Designing a minibinder against a DUF3168 protein

The target is a DUF3168 domain-containing protein from Hyphomicrobiales. Its site comprises the face and edge of a beta sheet, with a neighboring helix and loop. The structures and outcomes here are all computed, so read each effect on binding as a prediction.

Target sequence: MASPDLELQGAIVAHLKNYAPLTALVGQKIYDRPPATAQEPYVDIGEAQCLRADAECVDGQEVYLTLHAWSTYAGGFMEVKQVADAVVQALHQYPLVLPTNRLVSINHRNTMTFRDPDGITSHAAIRFIAFTERL

Starting binder, 83 residues: GELDVDVELEPGLTLRERYERMLDALIEIMERVDADVVRVRFTVEEEGVPPVIAIARRDGDDVDARVYDADTDELLAEFDMPL

In silico complex, binder last:
């Protein structure tokens, strides 16, 4: 039985790769671990943190997710924001189907966009919270 | 209304960690106050980390914030945060 964060990450990657507004921007460049040769813009599945959420009647978990979008667009944050907005549109409150767990909800928490320390790369950190339960 | 706040952040954070702390602070402030606009000056007692000004504005159920270098007015970061 796979952990809810592993199931969720897999379902997210599959969904994003089939979400036309996002793939129009990044193609299939949606990675668990981006290759060293990855060309921007792209998305990677970043950190997941799974916390036990023992509500009285529910055997469930909170999964905190951060996805990342990357761009080297010289005109400010426009490209990375377009990618981030497409990721949010694809995932916010979307009823992903998981292999053994049930997704109760997934919600966008916030998005931060900033210039990386190299002064060139634009980065969006896109944070979500999901609630899963065992069936 | 408009509210001005000063917040000191801990030293020794990475750039992403500092932005995360700023965002969390802004969420906390915006949840506690009725102001439509909050202006926060973030400082760190750490060499090479200049002060920044974050301006957070309510837009319906969401808050948008922009972070500027306090001296140059360069836009450094943008935050979108539903409340």
């Amino acid at each position: 039985m796979a952990s809810p964060d592993l199931e969720l990450q897999g379902a997210i990657v599959a969904h994003l790769k089939n979400y036309a507004p996002l793939t129009a921007l990044v193609g299939q460049k949606i990675y668990d671990r981006p290759p060293a040769t990855a060309q921007e813009p792209y998305v990677d599945i970043g950190e997941a943190q799974c916390l036990r959420a023992d509500a009285e009647c529910v055997d469930g978990q909170e999964v905190y997710l951060t996805l990342h979008a990357w761009s080297t667009y010289a005109g400010g944050f426009m490209e990375v924001k377009q990618v981030a907005d497409a990721v949010v549109q694809a995932l916010h409150q979307y009823p992903l189907v998981l292999p053994t767990n049930r997704l109760v909800s997934i919600n966008h928490r916030n998005t931060m966009t900033f210039r990386d320390p190299d002064g060139i790369t634009s980065h969006a950190a896109i944070r979500f919270i999901a609630f899963t339960e065992r069936l | 209304g408009e509210l001005d706040v000063d917040v000191e952040l801990e030293p020794g954070l990475t750039l992403r960690e500092r932005y995360e702390r700023m965002l969390d602070a802004l969420i906390e402030i915006m949840e506690r106050v009725d102001a439509d606009v909050v202006r926060v000056r973030f400082t760190v007692e750490e060499e090479g980390v200049p002060p920044v000004i974050a301006i957070a504005r309510r837009d319906g159920d969401d808050v948008d914030a922009r972070v500027y270098d306090a001296d140059t007015d360069e836009l450094l970061a943008e935050f979108d945060m539903p409340l």

The binder's first helix lies across target Met112 and Phe114, while its fifth strand pairs with the backbone of target Thr111 and Thr113. Each mutant carries substitutions in the binder and is compared with the template, the best design so far.

Do Leu23Phe and Met81Phe enhance binding? Helix residue Leu23 rests on target Asn110 and Met112, while strand residue Met81 grazes target Arg109 and Asn110. No, predicted binding falls sharply. No reliable pose emerges, so crowding by the two rings is only a guess.

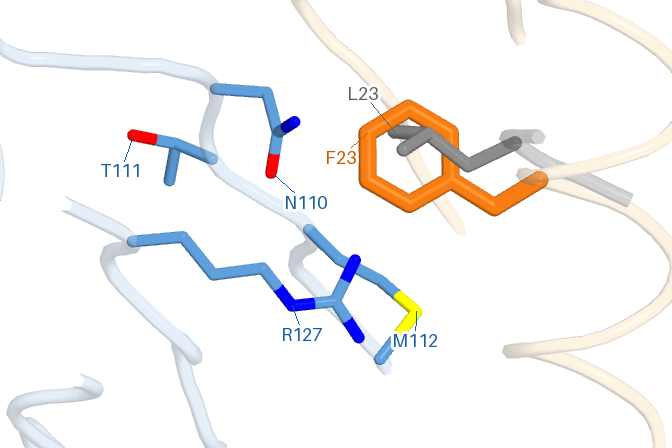
Leu23Phe near target Asn110, Met112 and Arg127, with the old side chain gray, the new one orange and target residues blue. Here and below, any dashes link polar atoms that lie close in one sampled model; the text follows the consensus of the predictions, so the two can differ.

Is it fair to say that Tyr19Arg with Pro82Val outperforms the template? Helix residue Tyr19 covers target Met112 and Phe114, and Pro82, late in the fifth strand, meets target Arg109. No, it is predicted to do far worse, with no dependable placement. A charge may suit that greasy patch poorly.

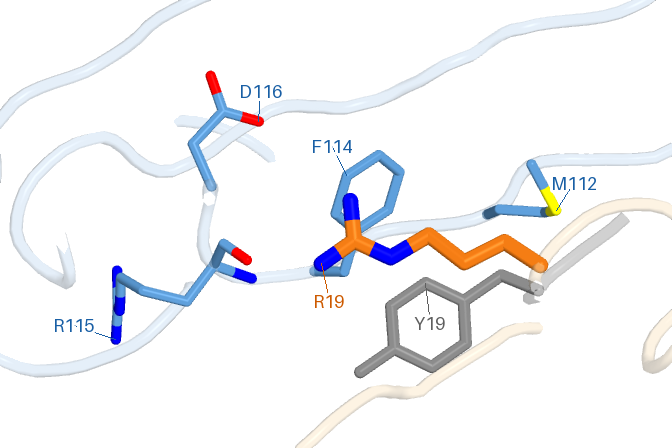
Tyr19Arg, overlaid on the template's pose, near target Met112 and Phe114.

Would Leu23Pro and Glu78Asn help or hurt? Leu23 touches target Asn110 and Met112; strand residue Glu78 contacts target Phe77, forms a salt bridge with Lys81 and hydrogen-bonds to Thr113. They hurt badly in the prediction, leaving the pose uncertain. Proline may distort the helix, and asparagine cannot keep the salt bridge.

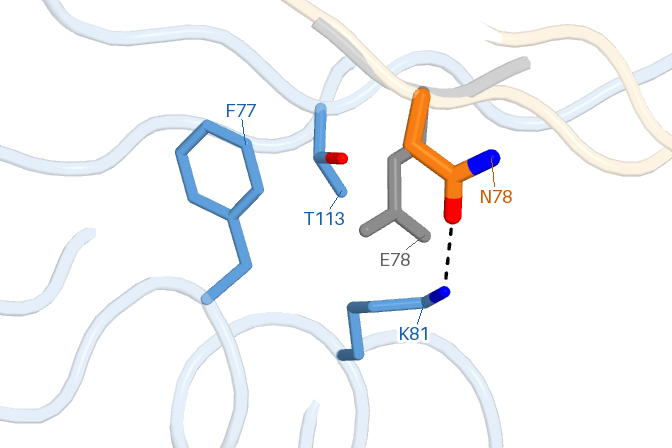
Glu78Asn beside target Phe77, Lys81 and Thr113.

Assume Leu15Asp and Leu75Ala are introduced, replacing a helix leucine against target Phe114, Asp116 and Pro117 and a loop leucine against target Phe77. Is binding predicted to drop? Yes. Asp15 only brushes target Pro117, Ala75 only brushes target Arg115, and binder Arg16 loses its salt bridge to target Glu47. Reduced nonpolar packing is a likely cause.

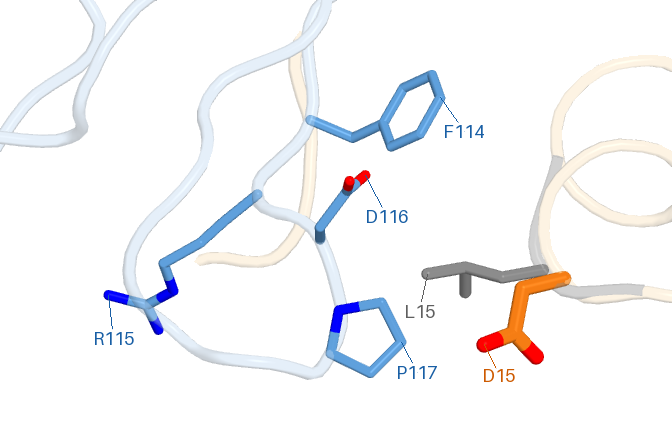
Leu15Asp beside target Phe114, Asp116 and Pro117.

Does the mutant with Leu15Trp and Ala77Val improve binding? Leu15 lies against target Phe114, Asp116 and Pro117, and strand residue Ala77 meets the same Phe114. No, computed binding is much weaker, without a trustworthy pose. There may be too little room for both larger side chains.

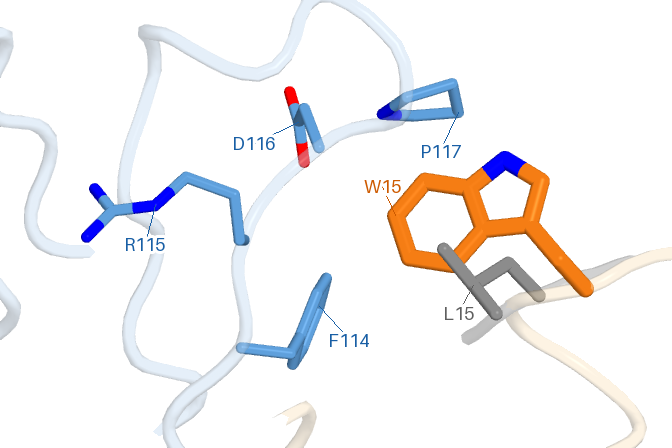
Leu15Trp beside target Phe114, Asp116 and Pro117.

Can Arg16Tyr with Met81Gln be said to beat the template? Helix residue Arg16 pairs with target Glu47, hydrogen-bonds to His68 and touches Phe114, while Met81 skims target Arg109 and Asn110. No, it is predicted to underperform. Tyr16 rests on target Met112, Phe114 and Ala125, and Gln81 hydrogen-bonds to target Arg109 and Asn110, but binder Glu78 loses a hydrogen bond to target Thr113. These mixed changes do not clearly explain the decline.

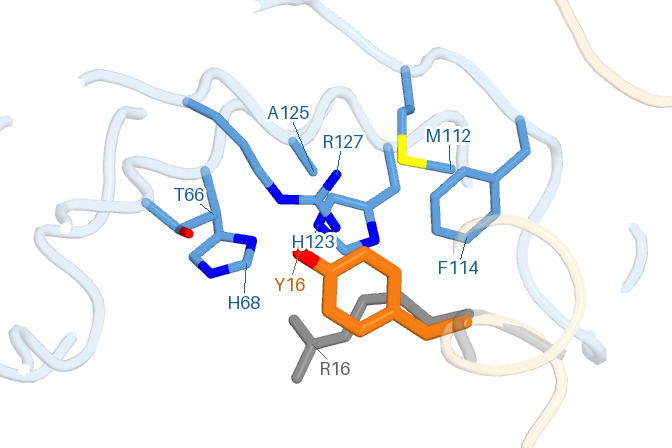
Arg16Tyr among target His68, Met112, Phe114 and Ala125.

Would Leu23Phe and Asp80Val strengthen or weaken the interaction? Leu23 sits on target Asn110 and Met112, and strand residue Asp80 pairs with the backbone of target Thr111. They are expected to weaken it. Val80 keeps the pairing, but Phe23 retains only Met112. Binder Pro82 leaves target Arg109, and target Arg127 gains a salt bridge with binder Glu20 but sits near the like-charged binder Arg16. The helix may have shifted unfavorably.

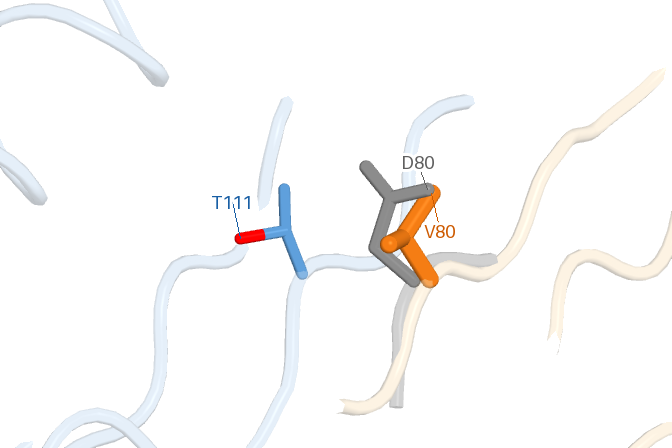
Asp80Val beside target Thr111.

Suppose Arg16Tyr comes with Glu78Tyr. Arg16 engages target Glu47, His68 and Phe114, and Glu78 engages target Phe77, Lys81 and Thr113, each making a salt bridge. Is binding predicted to drop? No, it is predicted to rise, and this mutant becomes the template. Tyr16 nestles among target His68, Met112, Phe114, His123 and Ala125, while Tyr78 leans on target Lys81 and keeps the backbone pairing with Thr113. Aromatic packing may outweigh the lost salt bridges, though the earlier decline with Arg16Tyr suggests that its partner matters.

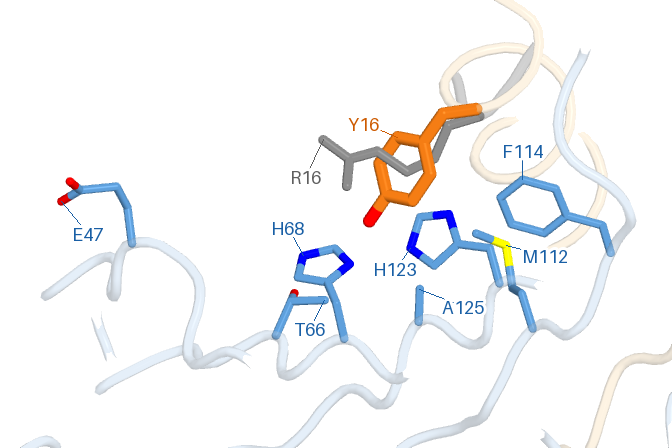
Arg16Tyr among target Glu47, His68, Met112, Phe114, His123 and Ala125.

Do Tyr16Phe and Leu23Ile enhance binding? Tyr16 spans target His68, Met112, Phe114, His123 and Ala125, and Leu23 contacts target Asn110 and Met112. No, they reduce modeled binding. Ile23 keeps its contacts, but Phe16 loses both histidines, binder Tyr19 leaves target Met112, and binder Asp24 loses its salt bridge to target Arg127. The hydroxyl may help seat the ring, or the beta-branched isoleucine may disturb the helix.

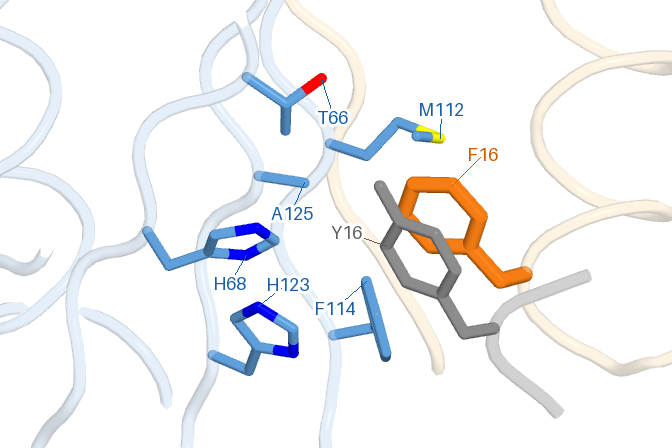
Tyr16Phe among target His68, Met112, Phe114 and His123.

Is it accurate to say that Leu23Lys with Glu74Leu outperforms the template? Leu23 lies on target Asn110 and Met112, whereas loop residue Glu74 has no lasting target contact. No, the prediction is far poorer and offers no convincing pose. Burying lysine's charge against methionine is plausibly costly.

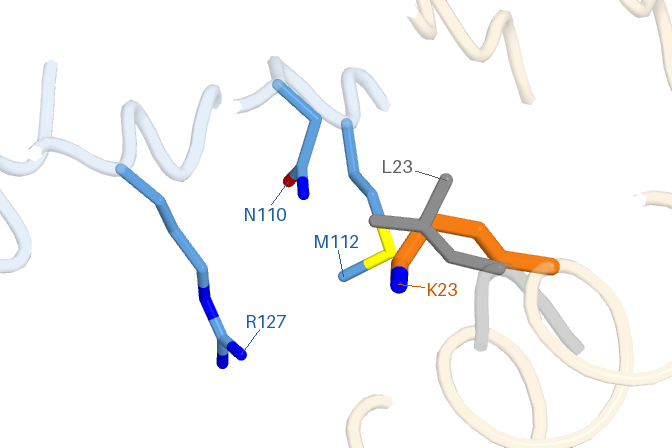
Leu23Lys near target Asn110, Met112 and Arg127.

Would Asp34Gly and Pro82Val help or hurt? Loop residue Asp34 makes no consistent target contact, and Pro82 now touches target His108 and Arg109. They are predicted to help, and both enter the template. Gly34 stays off the interface, while Val82 forms a backbone hydrogen bond with target Arg109. Target Arg127 trades its salt bridge with binder Asp24 for a hydrogen bond with binder Tyr16 and packing against binder Glu20. Valine has the backbone NH that proline lacks, which probably extends the strand pairing, although glycine may also contribute.

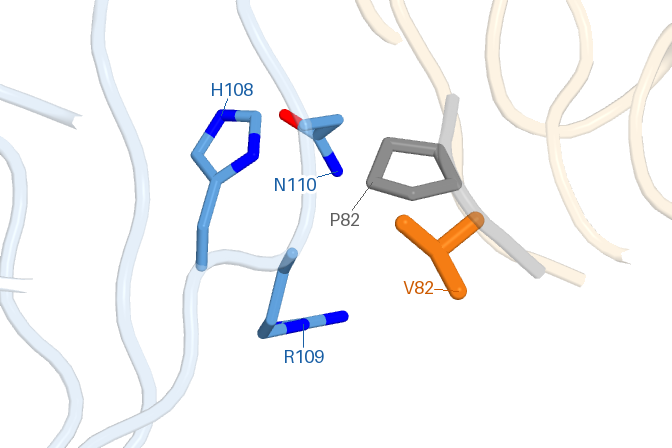
Pro82Val beside target His108, Arg109 and Asn110.

Assume Tyr19Ala and Tyr78Glu are made, where Tyr19 covers target Met112 and Phe114, and Tyr78 meets target Lys81 and Thr113. Is binding predicted to fall? Yes, steeply. Glu78 restores the salt bridge to Lys81, but Ala19 hardly reaches Met112, and binder Val82 loses its bond to target Arg109. Uncovering the nonpolar patch is a plausible cause.

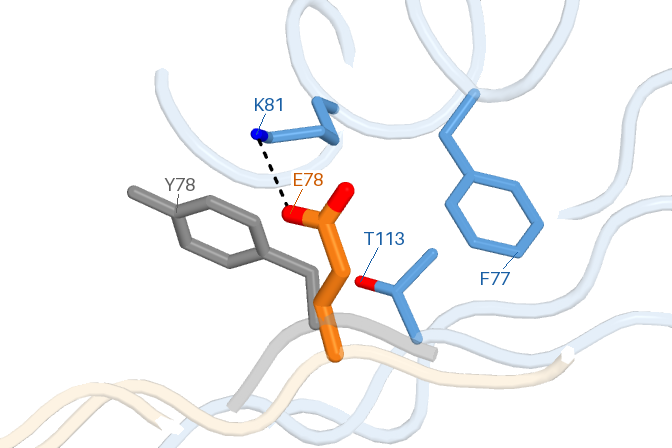
Tyr78Glu beside target Phe77, Lys81 and Thr113.

Does Tyr78Glu enhance binding when paired with Leu76Asp? Tyr78 contacts target Lys81 and Thr113, and strand residue Leu76 skims target Phe77 and Thr113 through Arg115. No, predicted binding is essentially unaltered, and the template stays. Asp76 remains peripheral, while Glu78 regains Phe77 and the Lys81 salt bridge. Position 78 seems to accept either residue, which points toward Tyr19Ala in the preceding loss.

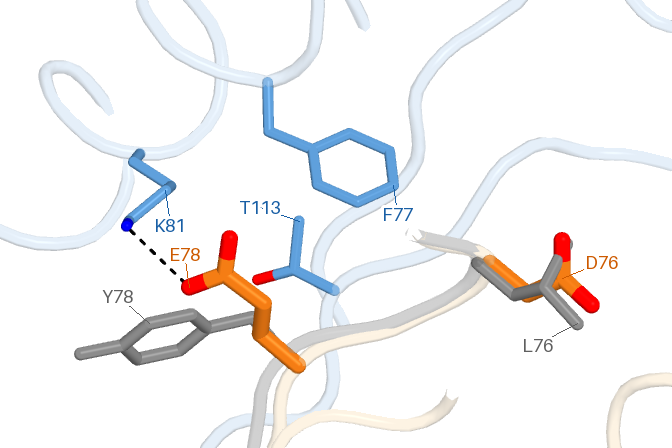
Tyr78Glu and Leu76Asp near target Phe77, Lys81 and Thr113.

Is it true that Phe79Leu with Asp80His outdoes the template? Strand residue Phe79 presses on target Met112, and Asp80 pairs with target Thr111. No, it is computed to bind less well. Both contacts persist, but binder Tyr16 loses target His123 and Arg127, and binder Glu20 no longer rests against that arginine. Changing the strand may alter how the helix sits.

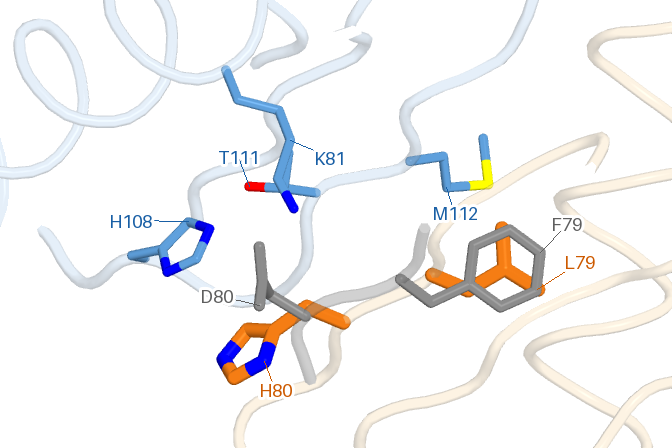
Asp80His and Phe79Leu near target Lys81, His108, Thr111 and Met112.

Would Tyr19Ile and Val82Gln aid or harm the interaction? Tyr19 lies over target Met112 and Phe114, and Val82 bonds to the backbone of target Arg109. They harm it greatly in the prediction. The new residues keep those contacts, but target Arg127 loses its hydrogen bond to binder Tyr16 and its packing with binder Glu20. Isoleucine may replace a flat ring poorly, though the contacts do not explain so large a loss.

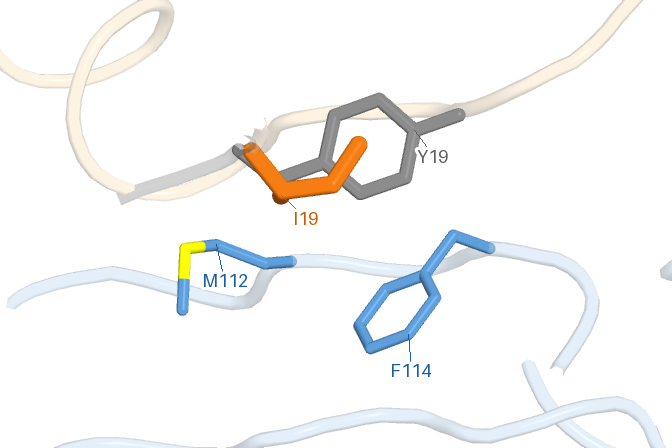
Tyr19Ile beside target Met112 and Phe114.

Suppose Val5Ala and Arg57His are introduced, in the first and third strands, where neither original residue holds a target contact. Is binding predicted to drop? No, it is predicted to stay about level, and the template is kept. Neither new residue engages the target, which probably explains the tolerance.

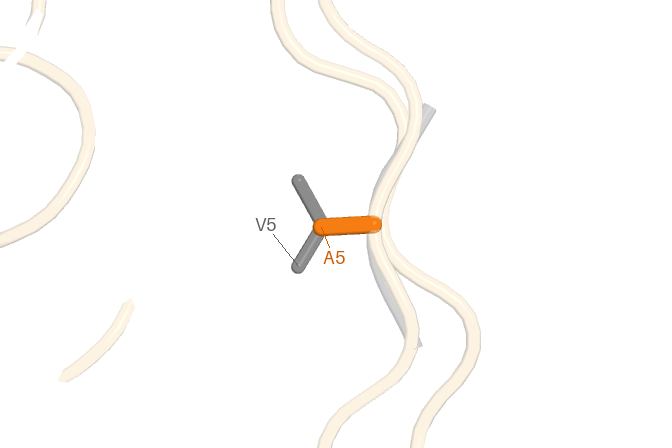
Val5Ala, with no target residue close enough to be drawn.

The best design overall carries Arg16Tyr, Asp34Gly, Glu78Tyr and Pro82Val. It has a confidently modeled interface and is predicted to bind far better than the starting binder.

Final sequence: GELDVDVELEPGLTLYERYERMLDALIEIMERVGADVVRVRFTVEEEGVPPVIAIARRDGDDVDARVYDADTDELLAYFDMVL

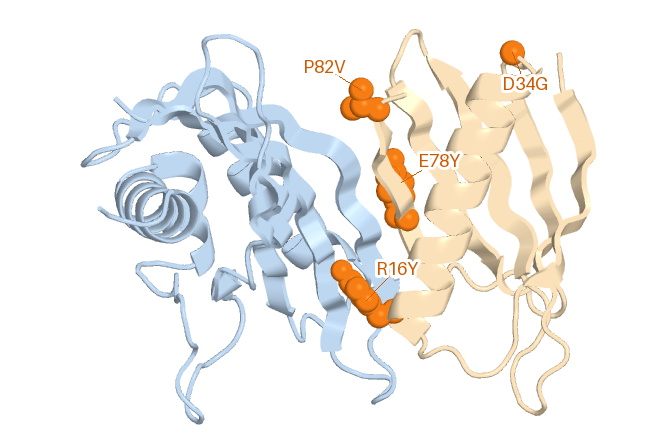
The whole final complex, with the target pale blue, the binder pale orange and side chains that differ from the start as orange spheres.

What does this target want from a binder? The predictions favor a helix that covers target Met112 and Phe114, with tyrosine at binder position 19 and leucine at 23. In the best combination, binder Tyr16 also reaches target His123 and Ala125 and hydrogen-bonds to target Arg127, which forms a salt bridge with binder Glu20. Binder Leu15 supplies a nonpolar contact with target Pro117.

They also favor a strand whose backbone at 78, 80 and 82 pairs with target Thr113, Thr111 and Arg109. That strand does best with a small Ala77, tyrosine or glutamate at 78, an aromatic Phe79, Asp80, and valine in place of proline at 82. Because substitutions come in pairs, individual preferences remain inferences, but the predictions argue against removing the ring at 19, putting charge, proline or extra bulk at 23, and placing an acid or a large ring at 15.